# Heavy-chain replacements in an antibody Fv against a YcfA family protein

The target is a YcfA family protein from Bacteroidota.

Target sequence: MNLSPKNLIKILEQHGFIFKRSKGSHHLYFNPITNKTVIVPVHGGKDMKKGTFLAVLKQAGIDKTILD

Starting Fv, numbered sequentially along each chain: VH: EVQLVQSGAEVKKPGESLKISCKGSGYISANSFLGWVRQMPGKGLEWMGIIFLGEGAARYSPSFQGQVTISADKSISTAYLQWSSLKASDTAMYYCARLPVDEDLGEYFEYWGQGTLVTVSS VL: QSVLTQPPSVSGAPGQRVTISCTGSSSNIGAGVGVHWYQQLPGTAPKLLIYGNDERQSGVPDRFSGSKSGTSASLAITGLQSEDEADYYCQSEDKKLNVLVFGGGTKLTVL

Predicted complex (target, then binder):
Amino acid sequence: MNLSPKNLIKILEQHGFIFKRSKGSHHLYFNPITNKTVIVPVHGGKDMKKGTFLAVLKQAGIDKTILD
Amino acid sequence: EVQLVQSGAEVKKPGESLKISCKGSGYISANSFLGWVRQMPGKGLEWMGIIFLGEGAARYSPSFQGQVTISADKSISTAYLQWSSLKASDTAMYYCARLPVDEDLGEYFEYWGQGTLVTVSS
Amino acid sequence: QSVLTQPPSVSGAPGQRVTISCTGSSSNIGAGVGVHWYQQLPGTAPKLLIYGNDERQSGVPDRFSGSKSGTSASLAITGLQSEDEADYYCQSEDKKLNVLVFGGGTKLTVL
């Protein structure tokens, strides 16, 4: 399972999320269709903890089964 | 170069259906958002809705929810605006426009199509 | 009524400065969302002029400028030229209504 922030951002963009801004290591993504906002923690390209990765997907309304 | 090319002008009667198109080229991809804007004769611009090409999911202005259908075919980078039953009050110019990706300052219409004039009269 | 209020018309002589106002509320311009400006020349599609309050789109002369203060925004055009005669629209997002909104438009006449 690819838990990189780059992979999470790719998934978010494929589901209609766009980059809005960053504050420190927190990158804000927004979906203009659903009006949902999610925050992606980015720490120098290091892999995310699985729980954090899945929590962002849930907040985005993206089914975690896309990871299979 | 981003280009948005819309289908040609339409002359219709009340009660007829219609589907007009907006085809993107250049940097238009499945990750692009397109919007529809109405301009009635002699009037201002009205936002109708936006669509994400990749999923075909649309968000409508409340004024147009249930009045039109916005759809997409991502394989040809095309968005559609559709009426099941036209009214004379649907006579207007209809523009499509591209919304930018990764912009922090809100949503705006970066590039516009040339417009499609729809005339509905008996 | 438009959520964003613009004067119906403004006029100026060549070489002069004109401003076009866009008055909103705390739920749109006052909520920290960007204000964008469009020029629509007679018989043509709108074109993006200013985005994000004060950023010029590529190819827009620097005599066009935008600003925002409180719940209002302004488009300024200096060195007015005959080709500036057009309709001008502001646009933003209303966070309470969850819509994109255009101002009612302003017709600029160059005397």

Every structure and binding outcome described here is a computational prediction, not a measurement.

## Trial 1: heavy-chain E103->V

Relative to the starting design, heavy-chain E103->V makes the predicted interaction with the target stronger. The glutamate, in CDR-H3, makes a backbone hydrogen bond to target K20. Valine rests against target I18, K20 and F30, and its backbone hydrogen-bonds to that of target F19. These are all strand residues, so a nonpolar, β-branched residue that favors an extended backbone plausibly suits them.

Elsewhere, heavy-chain N31 gains contact with target E13 and heavy-chain L99 with target P32, while heavy-chain V101 leaves target I18. This variant becomes the running best.

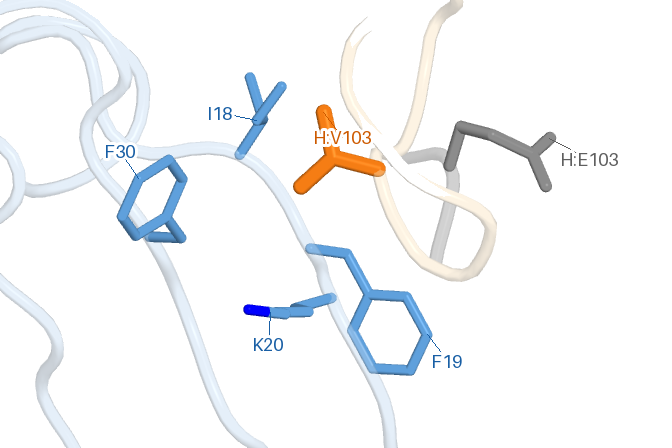
Heavy-chain E103->V beside target I18, F19, K20 and F30, with the old side chain gray, the new one orange and target residues blue. Dashes in these pictures mark polar contacts in a single prediction; only those that persist from model to model count as bonds in the text.

## Trial 2: heavy-chain F52->Q

When it comes to heavy-chain F52->Q, predicted binding gets much worse. The phenylalanine, in CDR-H2, covers target Q14 and H15 at the end of a helix, along with target loop residues G16 and I33. With glutamine, the Fv cannot be placed reliably, so there are no new contacts to read. A flexible polar amide is probably a poor substitute for the broad nonpolar ring. F52 stays.

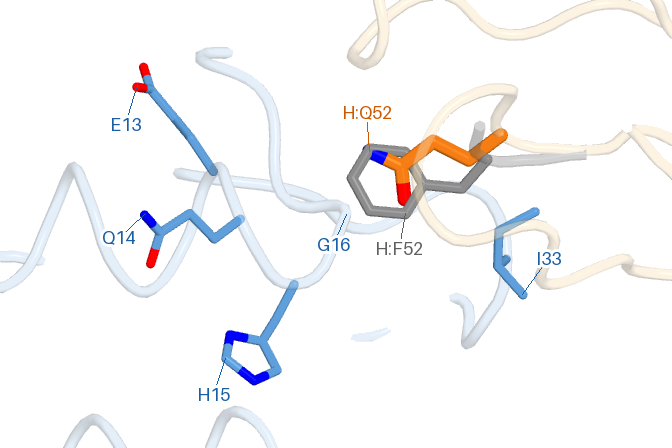
Heavy-chain F52->Q near target E13, Q14, H15, G16 and I33.

## Trial 3: heavy-chain R59->H

When heavy-chain R59->H is introduced into the running best, modelled binding declines sharply. This CDR-H2 arginine hydrogen-bonds to the backbone of target P32 and lies against target I33. The histidine variant yields no trustworthy complex. Histidine can donate a hydrogen bond, but it is shorter and usually neutral, and may be unable to reach the same backbone. R59 is kept.

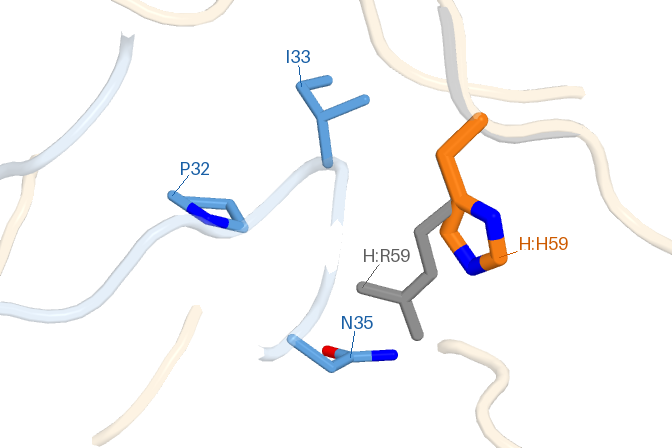
Heavy-chain R59->H laid onto the earlier design's pose, with target P32, I33 and N35.

## Trial 4: heavy-chain R59->I

In the case of heavy-chain R59->I, predicted binding suffers badly. Isoleucine could in principle offer nonpolar surface to target I33, but its side chain cannot reproduce arginine's hydrogen bond to target P32. The placement of the Fv is again uncertain, which suggests that hydrophobic bulk alone is insufficient here. The replacement is dropped.

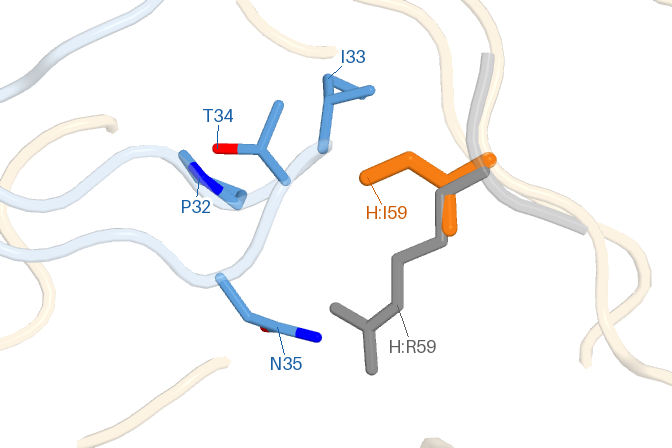
Heavy-chain R59->I superimposed on the earlier design's pose, with target P32, I33, T34 and N35.

## Trial 5: heavy-chain F52->Y

With heavy-chain F52->Y, the predicted affinity for the target falls steeply. Tyrosine keeps the ring that meets target Q14, H15, G16 and I33 and adds only a hydroxyl, yet no dependable binding mode emerges. The site may lack room for that group, or may bury it without a hydrogen-bond partner. Phenylalanine remains.

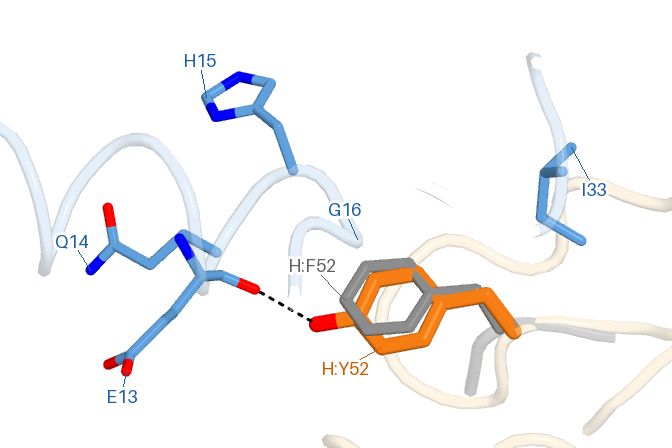
Heavy-chain F52->Y beside target E13, Q14, H15, G16 and I33.

## Trial 6: heavy-chain F33->L

The model output for heavy-chain F33->L is severely impaired binding. This CDR-H1 phenylalanine spans target G16 and I18 in one stretch of chain and target P32 and I33 in another. Leucine leaves the complex without a reliable arrangement. It is also hydrophobic, so the likely difference is the size and flat shape needed to bridge both stretches. F33 is retained.

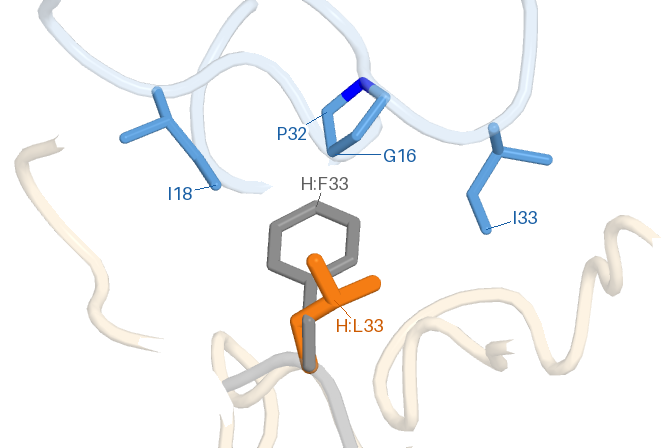
Heavy-chain F33->L with target G16, I18, P32 and I33.

## Trial 7: heavy-chain E107->L

Relative to the running best, heavy-chain E107->L makes the computed interaction stronger. The glutamate, in CDR-H3, only grazes target F30 and P32, whereas leucine settles against P32. A medium-sized aliphatic side chain probably matches the nonpolar proline ring better than a carboxylate, which is costly to strip of water. L107 is carried forward alongside heavy-chain V103.

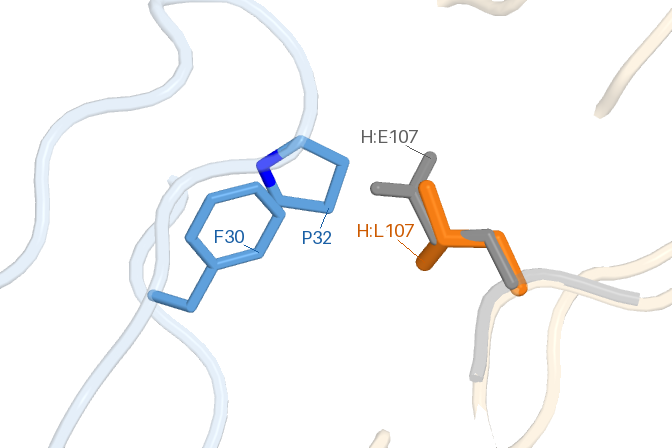
Heavy-chain E107->L next to target F30 and P32.

## Trial 8: heavy-chain D104->R

When it comes to heavy-chain D104->R, predicted binding gets much better. The CDR-H3 aspartate makes only marginal contact with target F19, K20 and R21, with no salt bridge evident despite the nearby positive charges. Arginine lies against target F19. Its longer side chain plausibly offers that aromatic residue a surface that the short aspartate cannot. R104 joins the running best.

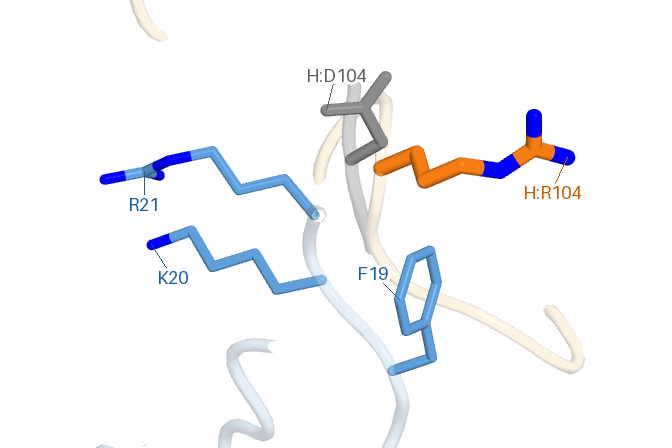
Heavy-chain D104->R near target F19, K20 and R21.

## Trial 9: heavy-chain R104->Q

When heavy-chain R104->Q is introduced into the running best, modelled binding holds roughly steady. Glutamine keeps the contact with target F19 while giving up the positive charge. This suggests that arginine's advantage over aspartate comes from reach, or from removing the carboxylate, more than from being positive. The running best keeps R104.

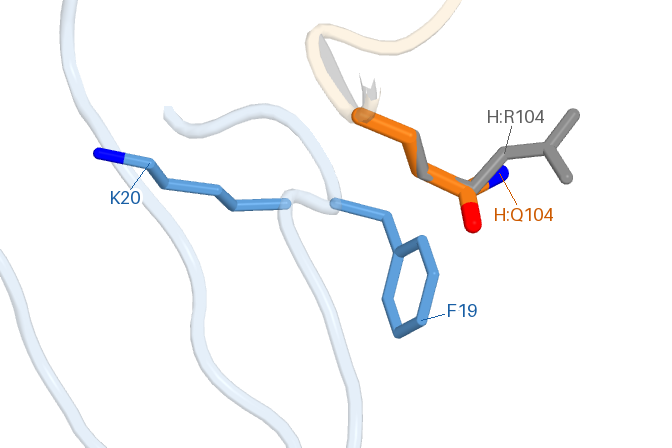
Heavy-chain R104->Q with target F19 and K20.

## Trial 10: heavy-chain E55->Q

As for heavy-chain E55->Q, predicted binding is essentially unaffected. At this CDR-H2 position, glutamate and glutamine both sit against target H15. They are nearly the same shape, so the contact seems not to depend on a negative charge. E55 stays.

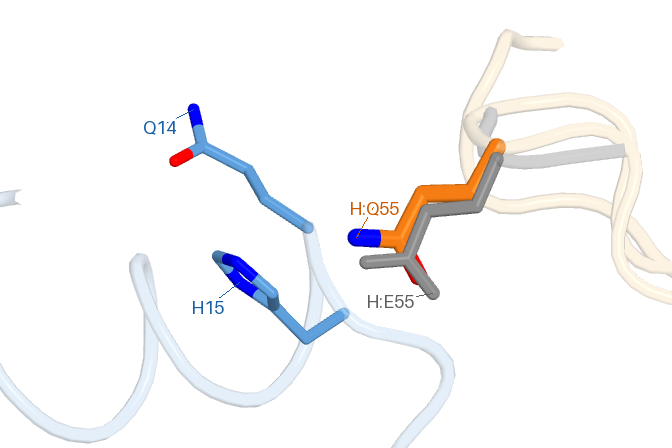
Heavy-chain E55->Q beside target Q14 and H15.

## Trial 11: heavy-chain R59->M

With heavy-chain R59->M, the expected affinity falls a long way. Methionine contacts target P32 and I33, but arginine's hydrogen bond to the P32 backbone is gone and the Fv sits differently on the target. Taken with histidine and isoleucine, this suggests that the position needs both length and a hydrogen-bond donor, perhaps to fix the binder's orientation. Arginine is retained.

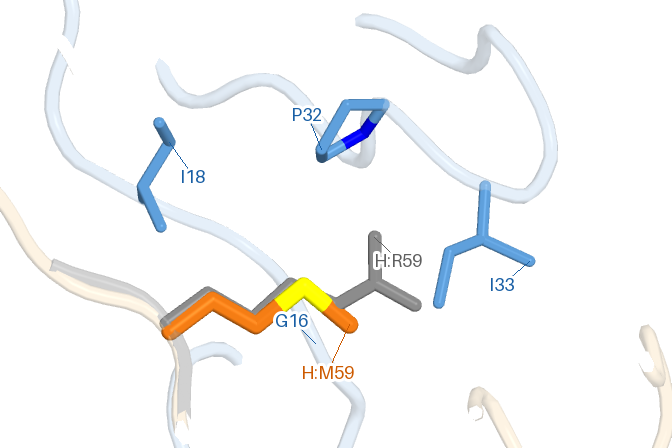
Heavy-chain R59->M, with the old binder laid onto the new pose near target G16, I18, P32 and I33.

## Trial 12: heavy-chain P100->I

For heavy-chain P100->I, the model indicates greatly impaired binding. The proline only brushes target I18, and isoleucine has no consistent target contact, but the effects spread along CDR-H3. Heavy-chain D102 loses target F19, and heavy-chain V103 loses both target I18 and its backbone hydrogen bond with target F19. Heavy-chain V101 gains contact with target P32.

Proline restricts the backbone, so it probably holds the loop in a shape that presents its neighbors to the target strand. P100 is kept.

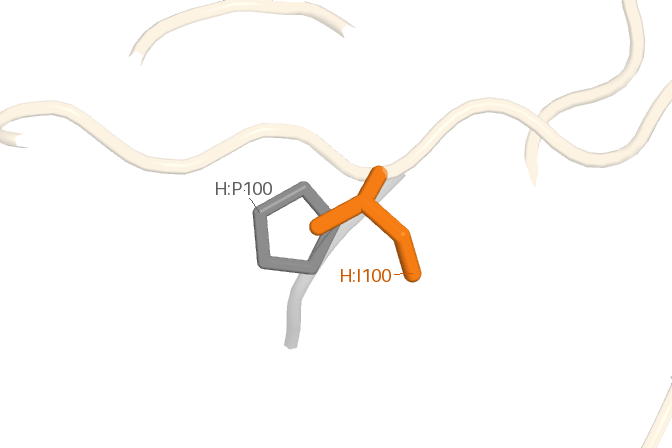
Heavy-chain P100->I, with no target residue close enough to be drawn.

## Trial 13: heavy-chain F52->R

Relative to the running best, heavy-chain F52->R makes the predicted interaction far weaker. Arginine retains target G16 and I33 and hydrogen-bonds to the backbone of target E13, but gives up target Q14 and H15. Heavy-chain R59 gains contact with target N35, and heavy-chain L107 with target F30.

Meanwhile, target F19 loses its contacts with heavy-chain D102 and R104 and its backbone hydrogen bond with heavy-chain V103. The gains apparently cannot offset the missing ring and the loosened hold on the strand. F52 stays.

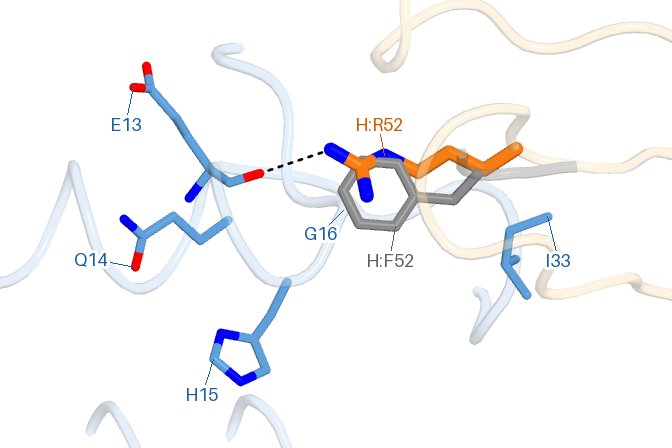
Heavy-chain F52->R among target E13, Q14, H15, G16 and I33.

## Trial 14: heavy-chain D102->T

When it comes to heavy-chain D102->T, computed binding stays about where it was. The CDR-H3 aspartate rests on target F19, while threonine only skims target I18 and F19. Heavy-chain R104 also loses its contact with target F19. The contacts do not explain why these losses cost so little, which cautions against crediting that contact alone for the gain at position 104. D102 remains.

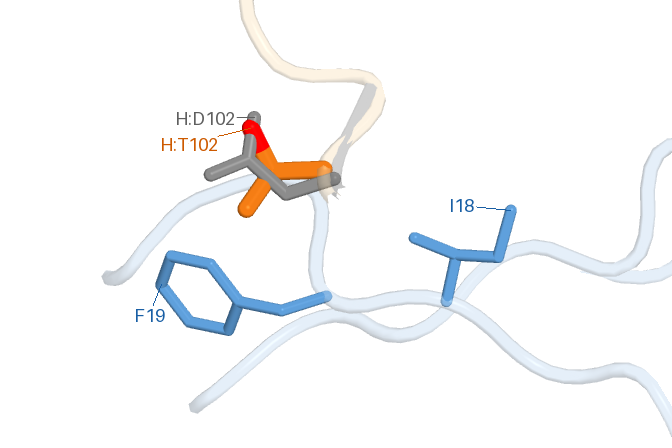
Heavy-chain D102->T near target I18 and F19.

## Trial 15: heavy-chain L107->Y

When heavy-chain L107->Y is introduced into the running best, predicted binding declines steeply. Leucine sits against target P32, whereas tyrosine meets target I33 in a different binding arrangement. The larger, hydroxyl-bearing ring may not fit the space that leucine fills. L107 is kept.

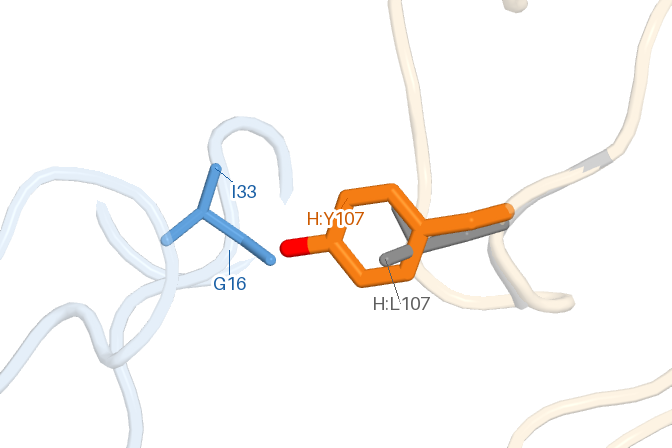
Heavy-chain L107->Y, with the old binder laid onto the new pose near target G16 and I33.

## The overall best design

The best design carries heavy-chain E103->V + D104->R + E107->L. Its predicted binding is far better than that of the start, and its interface is modelled with confidence.

Final sequence: VH: EVQLVQSGAEVKKPGESLKISCKGSGYISANSFLGWVRQMPGKGLEWMGIIFLGEGAARYSPSFQGQVTISADKSISTAYLQWSSLKASDTAMYYCARLPVDVRLGLYFEYWGQGTLVTVSS VL: QSVLTQPPSVSGAPGQRVTISCTGSSSNIGAGVGVHWYQQLPGTAPKLLIYGNDERQSGVPDRFSGSKSGTSASLAITGLQSEDEADYYCQSEDKKLNVLVFGGGTKLTVL

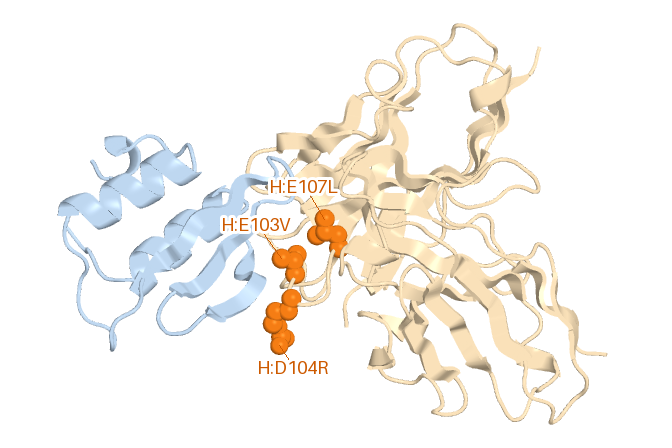
The whole final complex, with the target pale blue, the binder pale orange and the side chains from heavy-chain E103->V + D104->R + E107->L as orange spheres.

## What this target wants from a binder

The predictions favor phenylalanines at heavy-chain 33 and 52, covering the patch around target G16 and I33, and arginine at heavy-chain 59, hydrogen-bonded to the backbone of target P32. Leucine suits heavy-chain 107 beside that proline. Heavy-chain I50 also contacts this target loop, and light-chain N98 hydrogen-bonds to target N35, but neither is tested.

Along the target strand from I18 to K20, the predictions favor a small nonpolar valine at heavy-chain 103, paired through its backbone with target F19, and a long side chain such as arginine or glutamine at heavy-chain 104. Heavy-chain P100 appears to support this arrangement. Heavy-chain 55 tolerates glutamine, and heavy-chain 102 tolerates threonine.

On the heavy chain, the predictions argue against the starting acidic residues at 103, 104 and 107, leucine at 33, polar groups at 52, side chains lacking reach or a hydrogen-bond donor at 59, isoleucine at 100 and tyrosine at 107.